Biochemist: The target is a bacterial DUF5615 domain-containing protein: MKILIDMNLSPDWVAVLNKYNIEAVHWSTIGKPDAKDTVIMEWARDNNYIVFTHDLDFGTLLAATQANTPSVIQVRTQDVLPASIENLVVSALSQFETQLINGALVTIDQATSKVRILPIIPKSK

The starting binder is a nanobody: QLQLVESGGGLVQAGGSMRLSCAASRNIEEYIVGWHRQAPGKQRELVAKIFKEIINYADSVKGRFTISRDNTKNTVYLQMNSLKVEDTAVYYCAALDVDEIEQYWGQGTQVTVSS

The two are predicted to dock like this:
């Protein structure tokens, strides 16, 4: 399982995830800091990375394009520093590993986690 | 709750142009926003949708209609050119909230294309 960390999360997450034997890279080491979300998602898809982000737009892009990949983990917590949510994130990665490998959107907040299997299909039909 | 209000509909001659507006009650940058239409006796159909740079059109309107947005006004537009009688319908604005898997709908605006 390989994790691509978006610019809106701390690069310190790389070392934190590596403690749990999870391969991780931060976007700042890959491309331009102002890259569009679609560029980041295309890179993640092409290289088999799961996107880890604080930006809800990645999930909406998955829905807008009805894409099967990349998988996305998005956090909705108020504080997203590793010191605050390390255990929450690592637990979610472990709990949803099979879904994330096969194509999923995982949304994490303080109280709950939500999982959507890709592609995201609107309900009203 | 998100509220959507359409405006700009009316009567237009075939070959003419018209612009519809969908005003939202709050910021809509995080929603997939689209225009749907329903002609008499037909099912409601998607016309166009937009989220960021991702835009999709129904085949029947490609090259004639353009969807756009102004985030400073919380408004999405549908520019309709080269209108045909077949474009006569009630046009609805809709927004999809991906997190809640919920759609919000406007009340609709009538577009009538006369030959």
């Amino acid at each position: 399982m390989k994790i691509l960390i978006d610019m809106n999360l701390s690069p310190d997450w790389v070392a934190v995830l590596n403690k749990y034997n999870i391969e991780a890279v931060h976007w700042s080491t890959i491309g331009k800091p102002d890259a569009k979300d679609t560029v980041i998602m295309e890179w993640a898809r092409d290289n088999n990375y799961i996107v880890f982000t604080h930006d809800l737009d990645f999930g909406t892009l998955l829905a807008a394009t009805q894409a099967n990949t990349p998988s996305v983990i998005q956090v909705r917590t108020q504080d997203v520093l590793p010191a605050s949510i390390e255990n929450l994130v690592v637990s979610a990665l472990s709990q949803f590993e099979t879904q994330l490998i096969n194509g999923a959107l995982v949304t994490i907040d303080q109280a709950t986690s939500k999982v959507r299997i890709l592609p995201i299909i609107p309900k009203s039909k | 709750q998100l509220q959507l209000v359409e405006s700009g509909g009316g009567l237009v001659q075939a070959g003419g142009s018209m612009r519809l507006s969908c005003a939202a009650s709050r910021n809509i940058e995080e929603y997939i926003v689209g225009w749907h239409r329903q002609a008499p006796g037909k099912q409601r159909e998607l016309v166009a949708k937009i989220f960021k740079e991702i835009i999709n059109y129904a085949d029947s309107v490609k090259g004639r209609f353009t969807i756009s947005r102004d985030n400073t006004k919380n408004t999405v537009y549908l520019q309709m050119n080269s209108l045909k009688v077949e474009d006569t319908a009630v046009y609805y604005c809709a927004a999809l909230d991906v997190d809640e898997i919920e759609q919000y709908w406007g009340q609709g605006t009538q577009v009538t294309v006369s030959s």

Where do they meet?

Structural biologist: Every structure and effect on binding here is computed rather than measured. Numbering runs sequentially along each chain, without an antibody scheme. The binder's I32 in CDR1, F51 and I54 in CDR2, and V98 in CDR3 gather along a helical stretch of the target from D57 to T65. Elsewhere, CDR2 reaches target D37 and T38, while CDR3 reaches target R76, R116 and P122.

Biochemist: Taking that design as the parent sequence, explain what E30Y does to binding.

Structural biologist: It leaves predicted binding about unchanged. In CDR1, E30 only grazes target D57 and T60. Tyrosine rests against target L56 and D57 and makes a backbone hydrogen bond to T60, while CDR3 gains backbone hydrogen bonds too. However, binder E29 comes near the like-charged D57, which may offset those gains. The mutation is not kept.

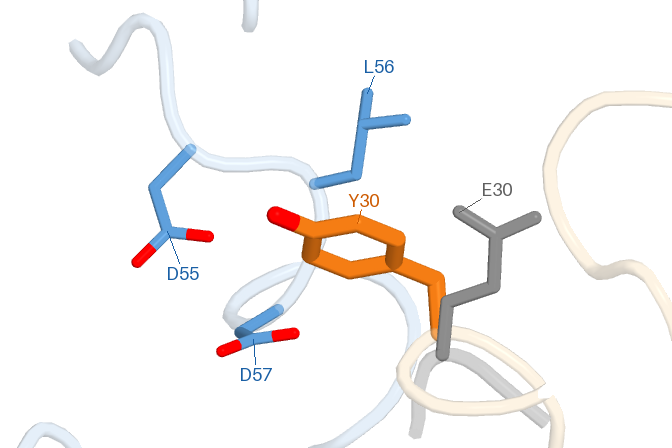
E30Y beside target D55, L56 and D57, with the old side chain gray, the new one orange and target residues blue. These views use one predicted model apiece and draw its polar contacts as dashes; a bond that most other predictions lack is treated as absent in the text.

Biochemist: Would you expect F51N to help this binder engage the target?

Structural biologist: No, it should hinder engagement. The F51 ring lies across target D57, T60, L61 and A64. The asparagine variant cannot be placed reliably, but a small polar amide is presumably a poor cover for that largely nonpolar surface.

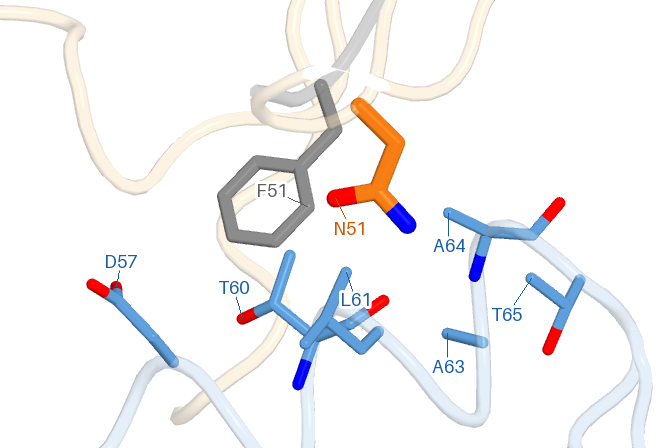
F51N laid onto the parent's pose, near target D57, T60, L61 and A64.

Biochemist: Is the F51M variant an upgrade or a downgrade?

Structural biologist: A predicted downgrade, with no dependable bound arrangement. Methionine preserves nonpolar character, so hydrophobicity alone seems insufficient. The target surface around T60 and L61 may prefer a broad, rigid ring to a flexible chain.

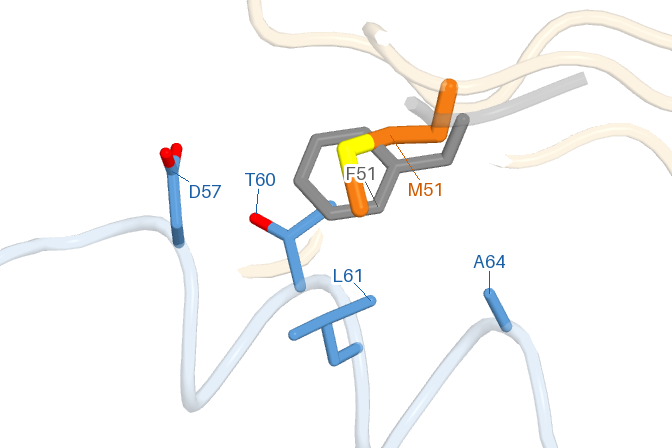
F51M with target D57, T60, L61 and A64.

Biochemist: Could V98N boost affinity for the target?

Structural biologist: No, it is predicted to reduce binding. In CDR3, V98 sits against target T60 and A63. Where asparagine would settle is uncertain, though burying an amide there could cost hydrogen bonds to water without replacing them.

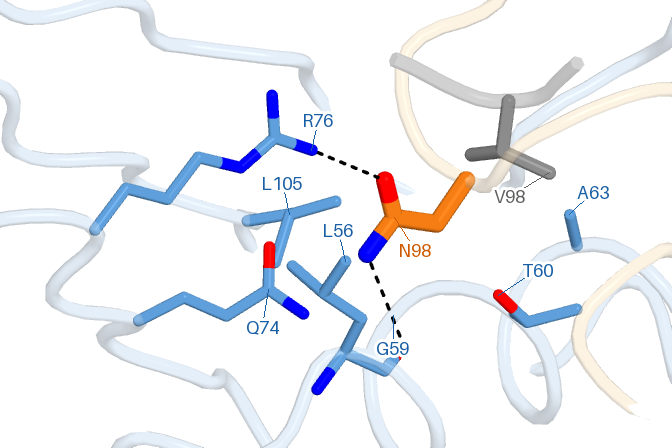
V98N with surrounding target residues, including G59, T60 and A63.

Biochemist: What does E53T do to binding?

Structural biologist: It impairs modelled binding. E53, in CDR2, touches target T38 and hydrogen-bonds to it. Threonine can also form hydrogen bonds but may be too short to reach. That remains a guess, because the variant's placement is unresolved.

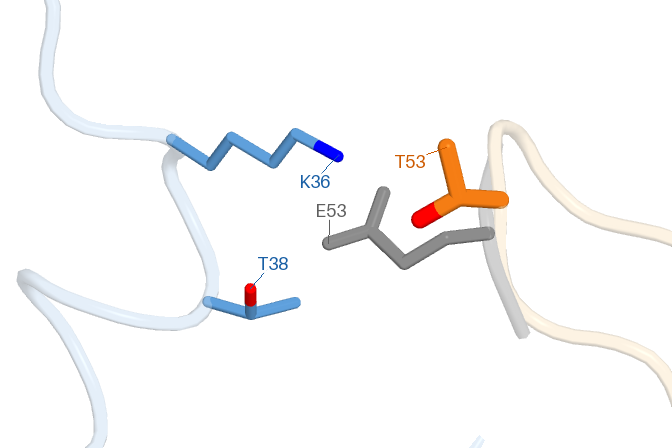
E53T superimposed on the parent's pose, beside target K36 and T38.

Biochemist: Would you expect I32L to help?

Structural biologist: Yes, it is predicted to help. I32 contacts target T60, A63 and A64, and leucine keeps only the alanines. Meanwhile, binder V98 trades target A63 for G59 and gains a backbone hydrogen bond to R116, although binder E53 loses its hydrogen bond to target T38. Moving the side chain's branch point outward may let CDR3 settle better. The I32L variant becomes the parent sequence.

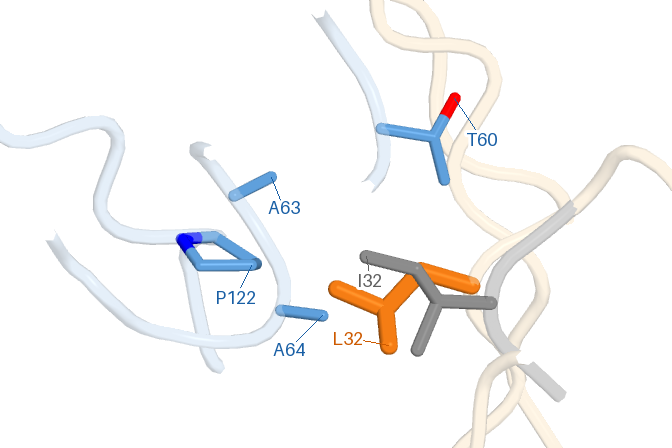
I32L with target T60, A63, A64 and P122.

Biochemist: On that background, is F51L an upgrade or a downgrade?

Structural biologist: A large computed downgrade. The ring that covers target D57, T60, L61 and A64 is gone, and no trustworthy pose emerges. As with methionine, a nonpolar replacement falls short, suggesting that phenylalanine's size and flat shape matter.

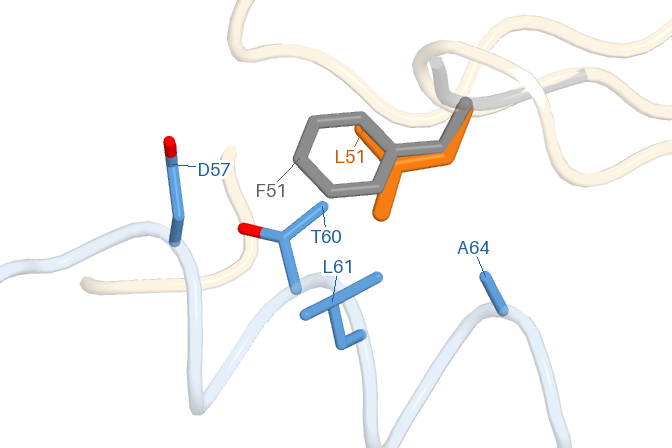
F51L laid onto the parent's pose, with target D57, T60, L61 and A64.

Biochemist: Could I54D strengthen binding?

Structural biologist: No, predicted binding drops sharply. I54 leans on target A64 and T65. The aspartate variant has no clear placement, but putting a charge against those methyl-bearing side chains is probably costly.

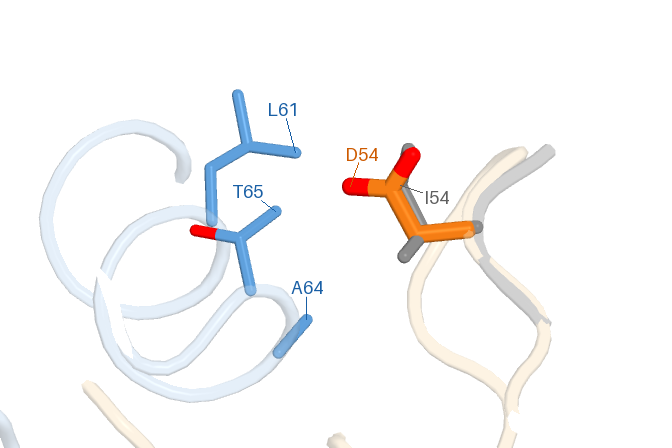
I54D overlaid on the parent's pose, near target L61, A64 and T65.

Biochemist: Explain what I54Y does at the same position.

Structural biologist: It leaves computed binding roughly level. Tyrosine retains the contacts with target A64 and T65, so the position seems to accept another large, uncharged side chain. Binder E53 gains contact with target K36, but binder L32 and F51 lose target A63 and A64, respectively, and binder K52 loses its salt bridge to target D37. The parent sequence keeps isoleucine.

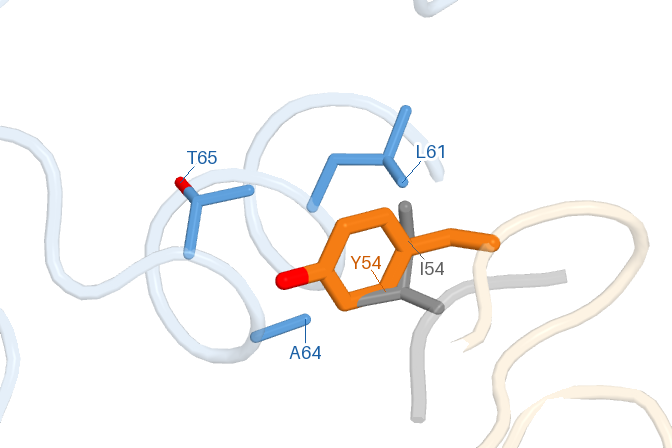
I54Y with target L61, A64 and T65.

Biochemist: Would K52D help the binder engage?

Structural biologist: No, it is expected to hinder engagement severely. K52, in CDR2, forms salt bridges with target D37 and D57. The variant's geometry is uncertain, but the likely problem is that a negative charge turns attraction to those carboxylates into repulsion.

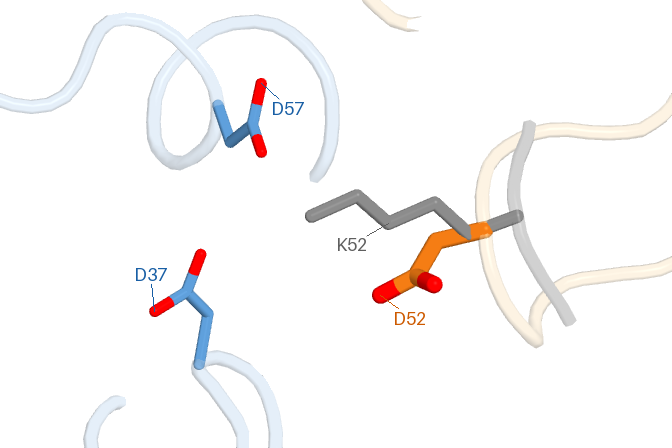
K52D with target D37 and D57.

Biochemist: And is the neutral K52N an upgrade or a downgrade?

Structural biologist: A predicted downgrade. Asparagine merely brushes target D57, and the lysine's salt bridges disappear. Binder V98 also loses its backbone hydrogen bond to target R116, and binder E100 its salt bridge to target R76. Removing the charge costs less than reversing it, which fits an acidic patch that favors a positive partner.

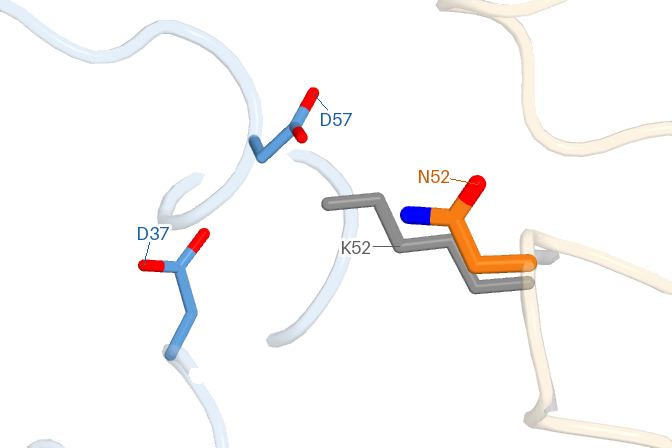
K52N with target D37 and D57.

Biochemist: Could V98N boost affinity now that the binder carries L32?

Structural biologist: No, modelled binding falls steeply. In this parent sequence, valine fits against target G59 and T60, with a backbone hydrogen bond to R116. Asparagine again yields no reliable complex, so the apparent mismatch with a polar side chain holds in both backgrounds.

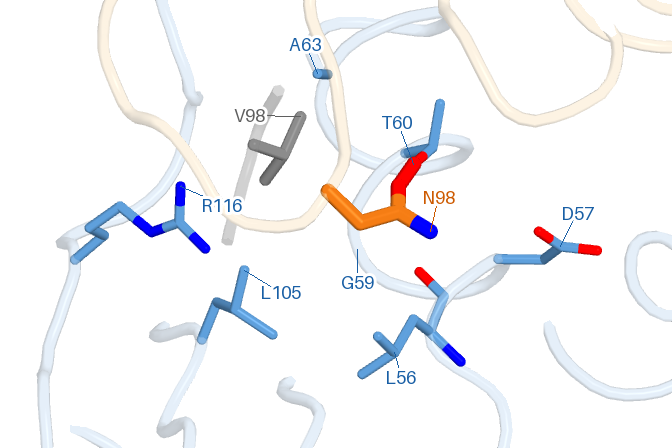
V98N with nearby target residues, including G59, T60 and R116.

Biochemist: What does E30K do to binding?

Structural biologist: It enhances predicted binding. Direct contacts explain little: glutamate skims target D57 and T60, and lysine skims only T60. Elsewhere, binder Q103 gains contact with target K123. A positive charge in place of a negative one near the acidic D57 may help at a distance. E30K joins I32L in the parent sequence.

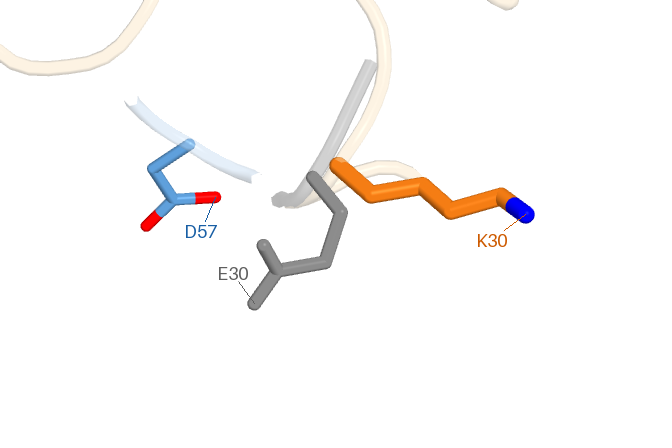
E30K beside target D57.

Biochemist: Would you expect L96A to help engagement?

Structural biologist: No, it should hinder it. L96, in CDR3, rests on target P122. Alanine still touches that proline but presumably covers less of its ring. Binder V98 also exchanges target G59 for I120, and binder Q103 loses target K123.

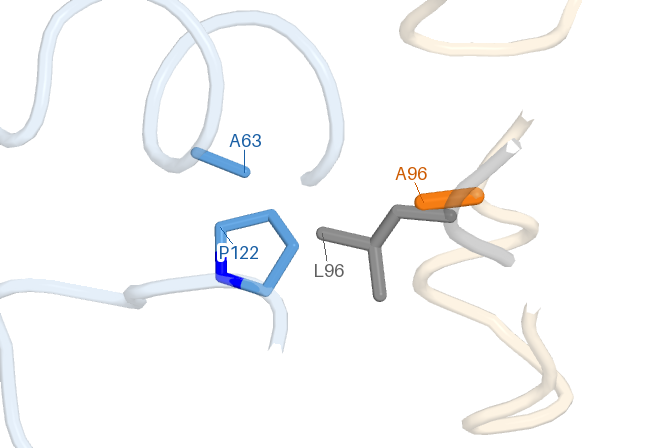
L96A with target A63 and P122.

Biochemist: Is L96N an upgrade or a downgrade?

Structural biologist: A computed downgrade. Asparagine also reaches target P122, while binder V98 shifts from target G59 to A63. Together with the alanine trial, this suggests that touching the proline is not enough: the position seems to need both bulk and nonpolar character. Leucine stays.

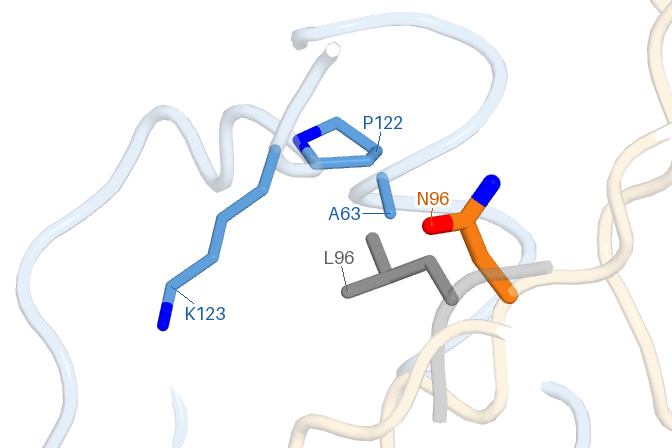
L96N with target A63, P122 and K123.

Biochemist: Could D99W tighten binding?

Structural biologist: No, it is predicted to weaken it. In this parent sequence, D99 of CDR3 contacts target L56 and has backbone hydrogen bonds to R76 and K114. Tryptophan spreads over target L56, Q74, R76 and T107, but those hydrogen bonds vanish. So do binder E100's salt bridge to target R76 and binder Q103's contact with target K123. The wider coverage apparently does not repay these losses.

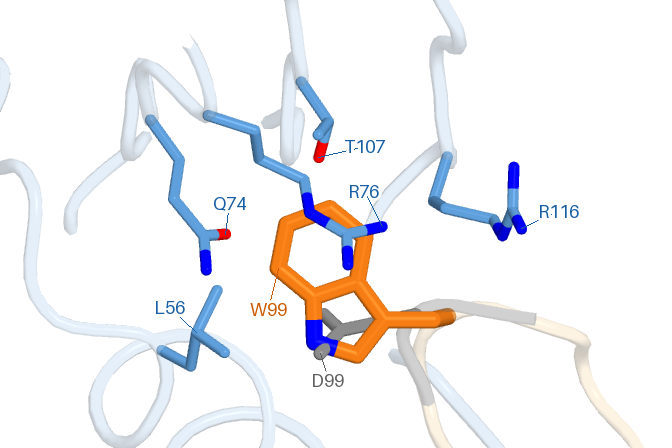
D99W with target L56, Q74, R76, T107 and R116.

Biochemist: Explain what I101D does.

Structural biologist: It enhances modelled binding. I101, in CDR3, lies against target R116. Aspartate preserves that contact and adds a salt bridge to the arginine, the likeliest source of the gain. Binder I54 also picks up target T38. The mutation is carried into the parent sequence.

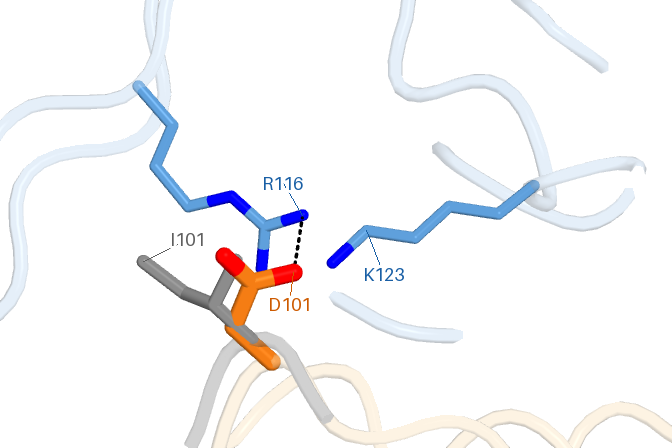
I101D with target R116 and K123.

Biochemist: Would V98A help this binder engage the target?

Structural biologist: No, it is expected to hinder engagement. Alanine keeps valine's contact with target G59 and the backbone hydrogen bond to R116, and reaches I120, but packing against T60 gives way to a backbone hydrogen bond. Binder K49 loses contacts with target A64 and Q66, and binder R44 approaches the like-charged target K125. Valine's nonpolar bulk may help seat the loop, so it stays.

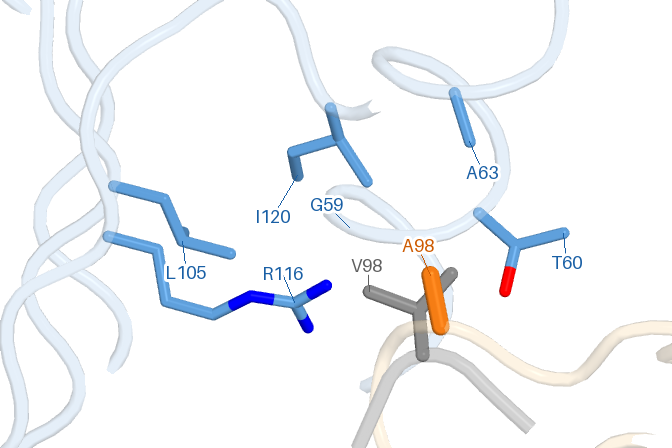
V98A with surrounding target residues, including G59, T60, R116 and I120.

Biochemist: Which design ranks best overall?

Structural biologist: The E30K/I32L/I101D variant, which has a confidently modelled interface and far better predicted binding than the start: QLQLVESGGGLVQAGGSMRLSCAASRNIEKYLVGWHRQAPGKQRELVAKIFKEIINYADSVKGRFTISRDNTKNTVYLQMNSLKVEDTAVYYCAALDVDEDEQYWGQGTQVTVSS

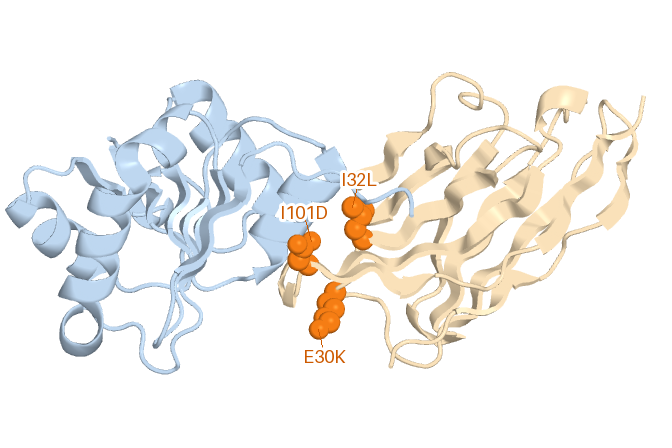
The whole final complex, with the target pale blue, the binder pale orange and the E30K/I32L/I101D side chains as orange spheres.

Biochemist: So what does this target want from a binder?

Structural biologist: The predictions favor a well-fitted nonpolar center. That means the binder's aromatic F51 over target D57, T60 and L61, its L32 against target A63 and A64, its V98 against target G59 and T60, and its L96 on target P122. Binder position 54 suits a large uncharged side chain, isoleucine or tyrosine, against target A64 and T65.

Around that center, they favor complementary polar partners: binder K52 with target D37 and D57, binder D101 with target R116, and binder E53 with target T38. Lysine is preferred to glutamate at binder position 30. In the final model, binder E100 pairs with target R76, binder K49 hydrogen-bonds to target A63, A64 and Q66, and binder Q103 and W105 meet the target's C-terminal residues, though no trial varies those positions.

The predictions argue against replacing the binder's ring at 51, removing the positive charge at 52, shortening 53 to threonine, putting an acid at 54, making 96 or 98 smaller or polar, or placing tryptophan at 99. Matching shape and charge appears to matter more here than touching more of the target.